# Editing an antibody Fv against a Domibacillus thioredoxin family protein

The surface covered by this antibody Fv was a mostly helical patch on a thioredoxin family protein from Domibacillus. It combined aliphatic, aromatic and charged side chains on the helices with a short polar stretch of loop. All structures and effects on binding described here were computed rather than measured, and may be mistaken.

Target sequence: MKTVESILEYTAKPKSALYVYTSMCGTCQVAGKMLDVVEAMNTDVPLQRININYYEEIAHRFEIESVPCLLLFEQSVLKKKIYAFQSVPYIYEEIRSL

Starting Fv: VH: DVQLQESGPSLVKPSQTLSLTCSVTGDSVARDIWSWIRKFPGNRLEYMGFVLTPDYTFYNPSLKSRISITRDTSKNQYYLDLNSVTTEDTATYYCANGLGVYWGQGTLVTVSA VL: DIVLTQSPATLSVTPGNSVSLSCRASQSVLNSVHWYQQKSHESPRLLIKYASTLLSGIPSRFSGSGSGTDFTLSINSVETEDFGMYFCQQAYNDLFTFGGGTKLEIK

A model of the two together, with the target as the first chain:
């Protein structure tokens, strides 16, 4: 995914997760590692990651207030916006139950 | 239907290793978080830990040097090993999935000389 | 460690009356509290997840509320099958600590 248009096209899938981070963000590194674990579980929900520094329109469109942030979509509809990742079991259940 | 069943010894001598197996049917052990919980005499529950992947486990810090939780996806089982037990480890041991929707029936383990 | 303090330790109630059980966390856990029922010689049964979401198959007389540090399980019109132990559990971090429990008994 290289453009805002391709990101929006991605969110139009039946179910999708979008992880939003920035470079030089310690909490984003921790959250990213948690998502690495969740991806290894091979859920039916695709996960993509974007560095928000290159996609300011995405931050505005979805009203992203801070990073790390996980966005969960169903057919272009933002269903949930997660800032507090809590635990790996929490994130795993949120993604697989979408 | 997901079902969990604990198996292992009901009596263990002090200083030995307590080893329990949880057999899972109706779901793959690779697809969830799998936990061990124990209930002491007096109705106190203690969360012992979980396994998610071979590289991601969590252990209660109070048990950290003594506990190991592993899984075997080919047998659809996961395991508890608790080393160097004392009489204070006497409890009913439960296996459960990460959300606690599915529980085994529990197995009483007595640690006694 | 996040400590969950349940009160009262024992609650005596006549069937038909309503009750509320308290669970207080030593720090904010957002809405990440679950409630379990455990009857004698049975495994725990999940009633409420994430403070207020009732599990499928649990009677509607059970409800949960709260966020942050103060959580309540309510039982409207207690029935005889409701007697037993009730535990809260936090799921805010990987150490899924349980409260000490409340025993619900017949008055």
């Amino acid at each position: 995914m290289k453009t805002v248009e391709s990101i929006l096209e991605y969110t139009a899938k039946p179910k999708s997760a979008l992880y939003v981070y920035t470079s030089m963000c310690g909490t984003c590194q921790v959250a990213g590692k948690m998502l690495d674990v969740v991806e290894a579980m091979n859920t039916d929900v695709p996960l993509q990651r974007i560095n928000i520094n290159y996609y300011e329109e995405i931050a505005h469109r979805f009203e992203i207030e801070s990073v790390p942030c996980l966005l969960l979509f169903e057919q272009s509809v933002l269903k949930k916006k997660i800032y507090a990742f809590q635990s790996v079991p929490y994130i795993y259940e949120e993604i697989r139950s979408l | 239907d997901v079902q969990l069943q604990e198996s292992g010894p009901s009596l263990v001598k002090p200083s030995q290793t307590l080893s329990l197996t949880c057999s899972v049917t109706g779901d793959s052990v690779a697809r969830d978080i799998w936990s061990w919980i124990r209930k002491f005499p007096g109705n106190r529950l203690e969360y012992m830990g979980f396994v998610l992947t071979p590289d991601y486990t969590f252990y209660n810090p109070s048990l950290k040097s003594r506990i190991s939780i592993t899984r075997d996806t080919s047998k659809n089982q996961y395991y508890l090993d608790l080393n160097s037990v004392t009489t204070e480890d006497t409890a009913t041991y439960y296996c459960a999935n990460g959300l606690g929707v599915y529980w085994g029936q529990g197995t009483l383990v007595t640690v006694s000389a | 460690d996040i400590v969950l303090t349940q009160s009262p330790a024992t609650l005596s109630v006549t069937p038909g009356n309503s009750v509320s059980l308290s669970c207080r966390a030593s720090q904010s856990v957002l809405n990440s509290v679950h409630w379990y029922q455990q009857k004698s010689h049975e495994s725990p049964r999940l009633l409420i997840k994430y403070a207020s979401t009732l599990l499928s198959g649990i009677p509607s007389r059970f409800s949960g509320s709260g966020s942050g540090t103060d959580f309540t399980l309510s039982i409207n019109s207690v029935e005889t099958e409701d007697f037993g132990m009730y535990f809260c559990q936090q799921a805010y971090n990987d150490l899924f600590t349980f409260g000490g429990g409340t025993k619900l008994e017949i008055k």

Binder residues carry H: for the heavy chain or L: for the light chain, and unprefixed residues belong to the target. Numbering is sequential along each chain. Each round edited the best design so far, called the reference. The first reference was the starting Fv, which could not be placed reliably on the target.

## Round 1: L:p.Tyr92Asn

Consider L:p.Tyr92Asn, which improved predicted binding and gave the new reference. The Fv now had a defined pose, with L:Asn92 in CDR-L3 just grazing Gln86. So faint a contact explained little, and removing the bulky ring may have mattered more.

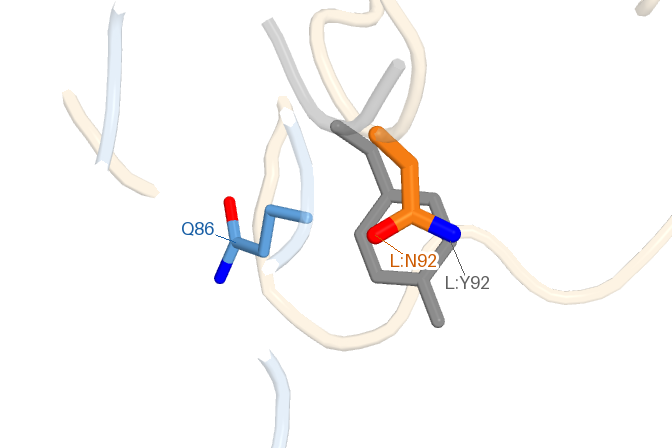
L:p.Tyr92Asn beside Gln86, with the old side chain in gray, the new one in orange and target residues in blue. These views use one predicted model apiece and draw its polar contacts as dashes; a bond that most other predictions lack is treated as absent in the text.

## Round 2: H:p.Tyr56His + L:p.Phe96Leu

Given H:p.Tyr56His + L:p.Phe96Leu, binding was expected to be greatly diminished, and the reference stood. H:Tyr56 in CDR-H2 had rested against Val37 and Val88, and L:Phe96 in CDR-L3 against Pro89. The variant had no dependable pose. Smaller replacements probably covered this nonpolar surface less well, though either edit could have been responsible.

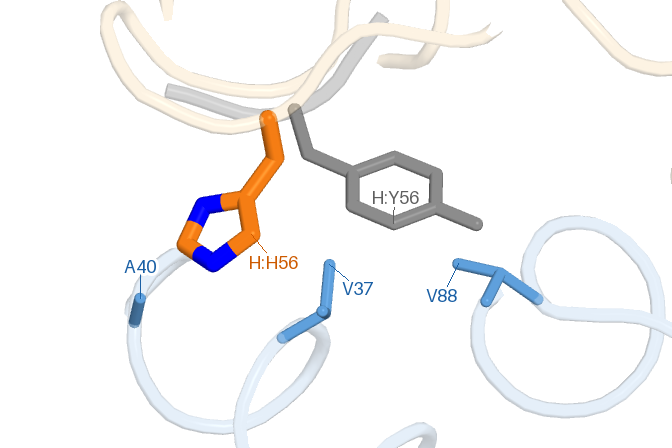
H:p.Tyr56His with Val37, Ala40 and Val88.

## Round 3: H:p.Asp32Asn + H:p.Tyr56Thr

The H:p.Asp32Asn + H:p.Tyr56Thr variant was dropped, as it was predicted to bind far worse. H:Asp32 in CDR-H1 had formed a salt bridge with Arg96 while lying near the like-charged Glu93. Asparagine removed that charge, threonine lacked the reach of H:Tyr56 toward Val37 and Val88, and no convincing pose emerged.

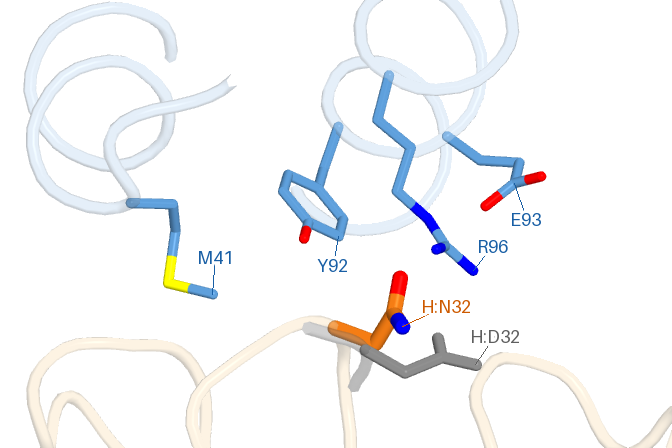
H:p.Asp32Asn laid onto the reference pose, with Met41, Tyr92, Glu93 and Arg96.

## Round 4: H:p.Asp32Asn

Consider H:p.Asp32Asn alone, which left predicted binding about the same and was not kept. A hydrogen bond to Tyr92 replaced the salt bridge, while the H:Arg31 backbone lost its hydrogen bonds to Tyr92 and Arg96. The new bond and relief from Glu93 repulsion may have offset the losses. This result pointed to H:p.Tyr56Thr as the likely problem in round 3.

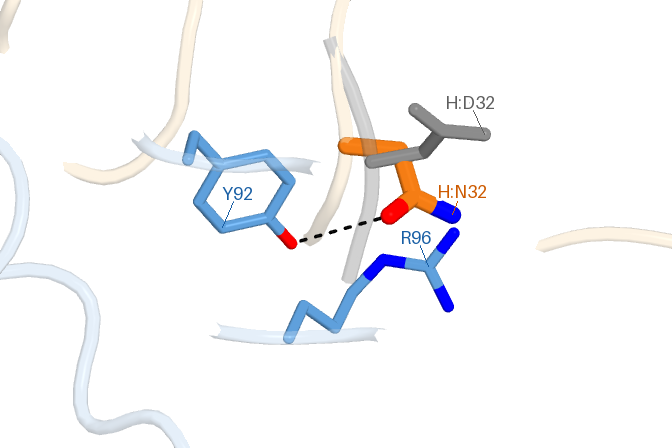
H:p.Asp32Asn with Tyr92 and Arg96.

## Round 5: H:p.Leu52Trp + L:p.Ser32Thr

Given H:p.Leu52Trp + L:p.Ser32Thr, much weaker binding was expected, and both edits were discarded. H:Leu52 in CDR-H2 had nestled against Met41 and Tyr92, and L:Ser32 in CDR-L1 had hydrogen-bonded to Gln86. The variant could not be placed with confidence. Both edits added bulk, so crowding was a plausible cause.

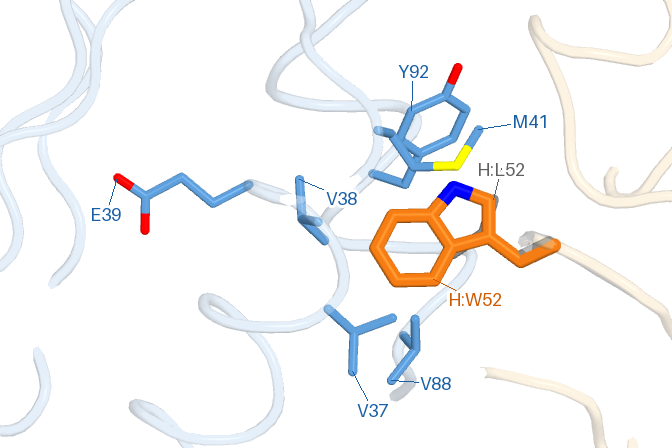
H:p.Leu52Trp laid onto the reference pose, with target residues including Val37, Met41, Val88 and Tyr92.

## Round 6: L:p.Ala91Glu + L:p.Asp94Glu

The L:p.Ala91Glu + L:p.Asp94Glu variant was set aside, with far poorer predicted binding. In CDR-L3, L:Ala91 had brushed Gln86 and Ser87, and L:Asp94 had hydrogen-bonded to the Val88 backbone. The pose became uncertain. Glutamate may have forced charge into a tight space at L:91, or overshot the backbone partner of L:94.

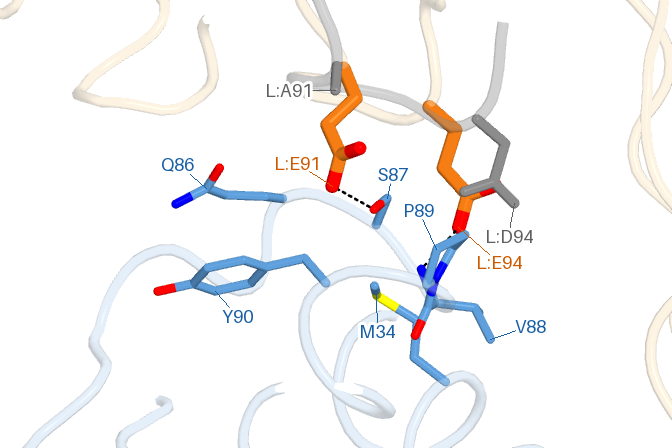
L:p.Ala91Glu + L:p.Asp94Glu with Met34 and the stretch from Gln86 to Tyr90.

## Round 7: H:p.Arg31Lys + L:p.Asn93Glu

Consider H:p.Arg31Lys + L:p.Asn93Glu, which made little difference to computed binding, so the reference remained. H:Lys31 in CDR-H1 kept the hydrogen bonds to Tyr92 and Arg96, presumably because they came from its backbone. L:Glu93 in CDR-L3 only skimmed Gln86 and Ser87, as the asparagine had.

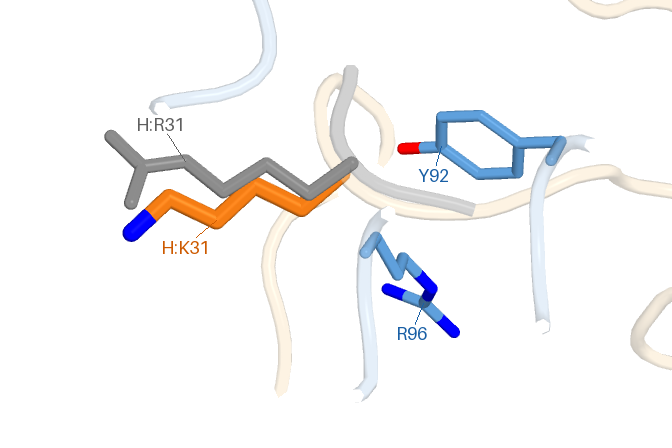
H:p.Arg31Lys with Tyr92 and Arg96.

## Round 8: H:p.Phe50Leu + L:p.Asp94Ser

Given H:p.Phe50Leu + L:p.Asp94Ser, binding was expected to fall sharply, and neither edit was kept. The ring of H:Phe50 in CDR-H2 had lain against Pro89, and L:Asp94 had reached the Val88 backbone. No reliable pose remained. Aromatic rings pair well with proline, so leucine may have fitted poorly, and serine may have been too short for the backbone bond.

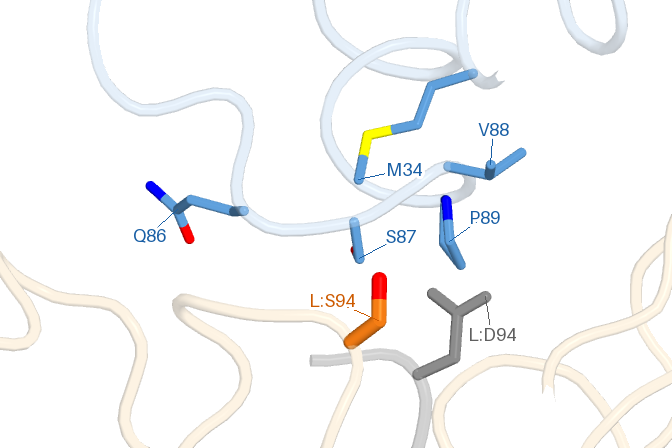
L:p.Asp94Ser with Met34 and the stretch from Gln86 to Pro89.

## Round 9: L:p.Leu30Gly + L:p.Ser32Ala

The L:p.Leu30Gly + L:p.Ser32Ala variant was a keeper: predicted to bind better, it became the reference. In CDR-L1, L:Gly30 gave up the leucine's faint contact with Ala84, and L:Ala32 only grazed Gln86 where serine had hydrogen-bonded. Meanwhile L:Phe96 gained packing against Ser87. A trimmer loop may have let the light chain settle more comfortably.

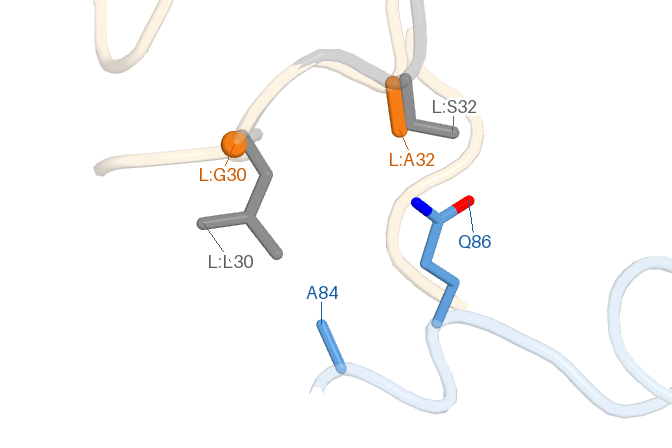
L:p.Leu30Gly + L:p.Ser32Ala with Ala84 and Gln86.

## Round 10: H:p.Asp32Asn + H:p.Gly100Leu + H:p.Val101Glu

Consider H:p.Asp32Asn + H:p.Gly100Leu + H:p.Val101Glu, which greatly improved predicted binding and gave the next reference. At H:32, the salt bridge to Arg96 became a hydrogen bond. The two CDR-H3 positions made no lasting target contact before or after.

Elsewhere, H:Phe50 and L:Asp94 gained packing against Val88, and H:Leu99 against Pro89. Contact was lost between H:Tyr56 and Val88 and between L:Phe96 and Ser87, as was the H:Arg31 backbone bond to Arg96. Since H:p.Asp32Asn alone had been neutral in an earlier reference, the CDR-H3 edits may have helped indirectly by reshaping their loop, but neither was tested separately.

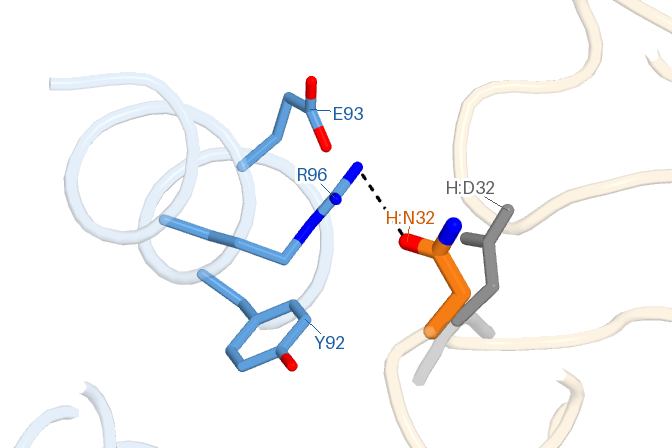
H:p.Asp32Asn with Tyr92, Glu93 and Arg96.

## Round 11: H:p.Leu52Ser + L:p.Ala91Gly

Given H:p.Leu52Ser + L:p.Ala91Gly, improved binding was expected, and the variant became the reference. H:Ser52 still met Met41 but no longer Tyr92, while L:Gly91 retained light contact with Gln86 and Ser87. Tyr92 lost its bond to the H:Arg31 backbone and gained a hydrogen bond and packing from H:Asn32, and H:Ile33 reached Met41. Smaller side chains perhaps made room for CDR-H1 to approach.

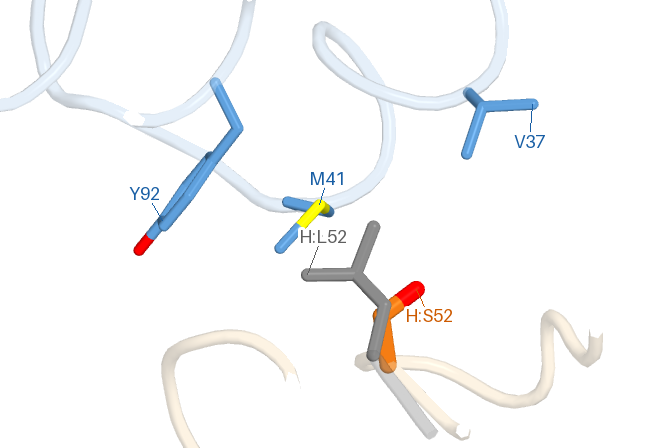
H:p.Leu52Ser with Val37, Met41 and Tyr92.

## Round 12: L:p.Asn92Pro

The L:p.Asn92Pro variant was dropped, its predicted binding being far worse. Proline grazed Gln86 as asparagine had, and also Ser87, so the contacts did not explain the decline. Proline restricts the backbone and lacks an amide hydrogen, which may have strained CDR-L3.

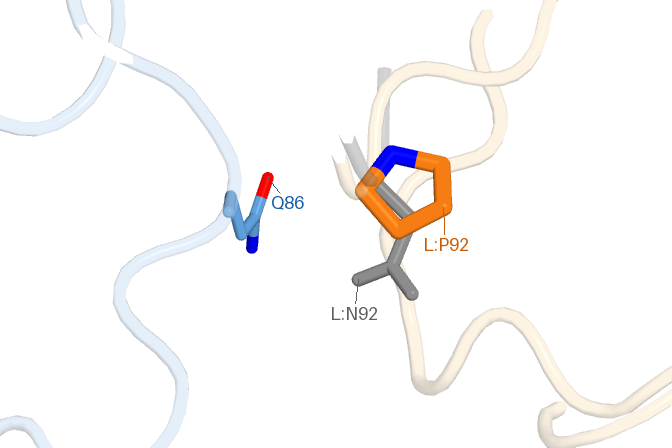
L:p.Asn92Pro beside Gln86.

## Round 13: H:p.Ile33Leu + H:p.Gly98Gln + L:p.Gly91Trp

Consider H:p.Ile33Leu + H:p.Gly98Gln + L:p.Gly91Trp, which severely weakened modelled binding and was not adopted. The Fv took a different pose. H:Ile33 had spanned Met41, Val88, Pro89 and Tyr92, whereas leucine met Val37 and Met41. H:Gly98 in CDR-H3 had skimmed Pro89, whereas glutamine lay against Met41 and hydrogen-bonded to its backbone. L:Trp91 left Gln86 and Ser87 for Met41, Val88 and Pro89. The added bulk probably did not fit the earlier arrangement.

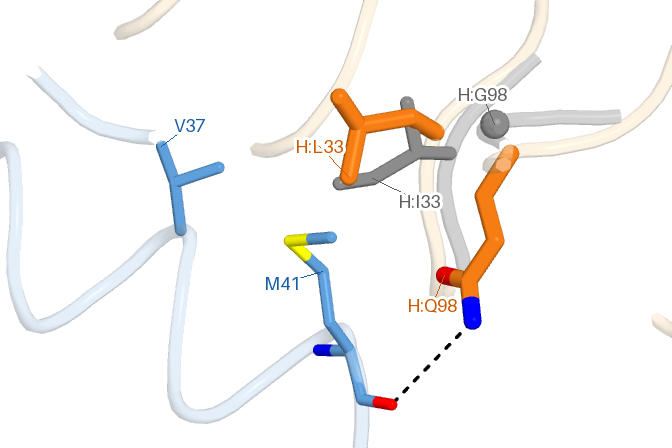
H:p.Ile33Leu + H:p.Gly98Gln with Val37 and Met41, the reference binder laid onto the variant's pose.

## Round 14: H:p.Asn32Gly + H:p.Pro54Ala + L:p.Ala32Arg

Given H:p.Asn32Gly + H:p.Pro54Ala + L:p.Ala32Arg, binding was expected to be much poorer, and the reference held. H:Asn32 had bonded and packed with Tyr92, H:Pro54 in CDR-H2 had covered Ala40, and L:Ala32 had sat against Gln86. No trustworthy pose was found. Lost heavy-chain contacts or crowding by arginine could each have contributed.

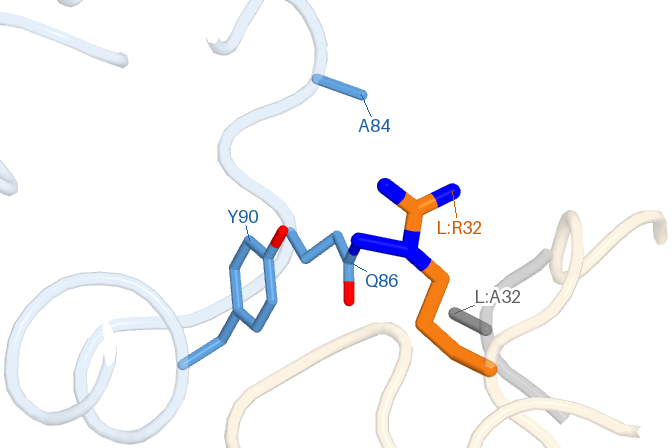
L:p.Ala32Arg with Ala84, Gln86 and Tyr90.

## Round 15: H:p.Thr53Ile + H:p.Gly98Ala + L:p.Tyr50Phe

The H:p.Thr53Ile + H:p.Gly98Ala + L:p.Tyr50Phe variant was left behind, as it was predicted to bind worse. H:Ile53 in CDR-H2 kept the contact with Met41, and L:Phe50 in CDR-L2 kept that with Tyr90. H:Ala98 leaned on Glu93 where glycine had brushed Pro89, and L:Phe96 lost its packing against Ser87. A small shift in seating was possible, but the contacts offered no clear cause.

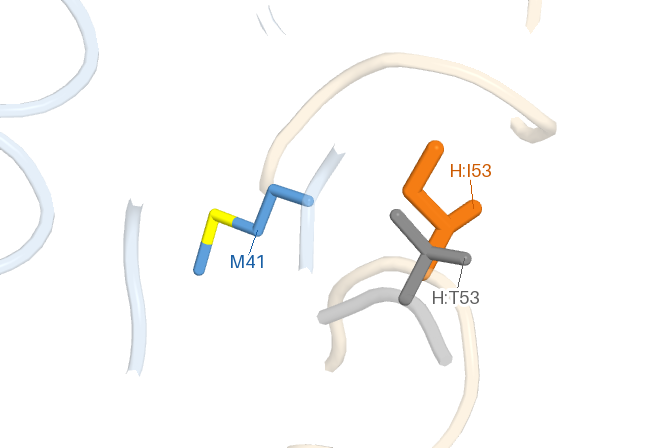
H:p.Thr53Ile beside Met41.

## The resulting design

The best design was the round 11 reference, with a confident modelled interface and far better predicted binding than the start. It carried H:p.Asp32Asn + H:p.Leu52Ser + H:p.Gly100Leu + H:p.Val101Glu + L:p.Leu30Gly + L:p.Ser32Ala + L:p.Ala91Gly + L:p.Tyr92Asn.

Final Fv: VH: DVQLQESGPSLVKPSQTLSLTCSVTGDSVARNIWSWIRKFPGNRLEYMGFVSTPDYTFYNPSLKSRISITRDTSKNQYYLDLNSVTTEDTATYYCANGLLEYWGQGTLVTVSA VL: DIVLTQSPATLSVTPGNSVSLSCRASQSVGNAVHWYQQKSHESPRLLIKYASTLLSGIPSRFSGSGSGTDFTLSINSVETEDFGMYFCQQGNNDLFTFGGGTKLEIK

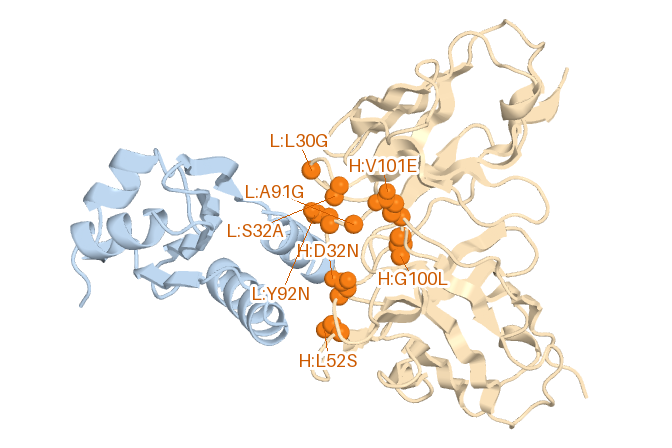
The final complex, with the target in pale blue, the binder in pale orange and side chains that differ from the start as orange spheres.

## What this target wants from a binder

The predictions favored nonpolar cover for the helices: H:Ile33 across Met41, Val88, Pro89 and Tyr92, and aromatic rings at H:50 and L:96 against Pro89 and at H:56 against Val37. H:Pro54 on Ala40, H:Thr53 on Met41, H:Leu99 on Pro89 and Glu93, and L:Tyr50 on Tyr90 extended the packing. Short polar residues supplied hydrogen bonds, from H:Asn32 to Tyr92, L:Asp94 to the Val88 backbone, and L:Asn31 and the L:Asn93 backbone to Gln86. A salt bridge to Arg96 appeared dispensable.

The predictions also favored small residues at H:52, L:30, L:32 and L:91, asparagine at L:92, and H:Leu100 with H:Glu101 away from direct contact. They disfavored proline at L:92 and variants that shrank the rings at H:50, H:56 or L:96, replaced L:Asp94, or added bulk at H:52, H:98, L:32 or L:91. Most of these preferences came from combined edits, so they remained tentative for any single position.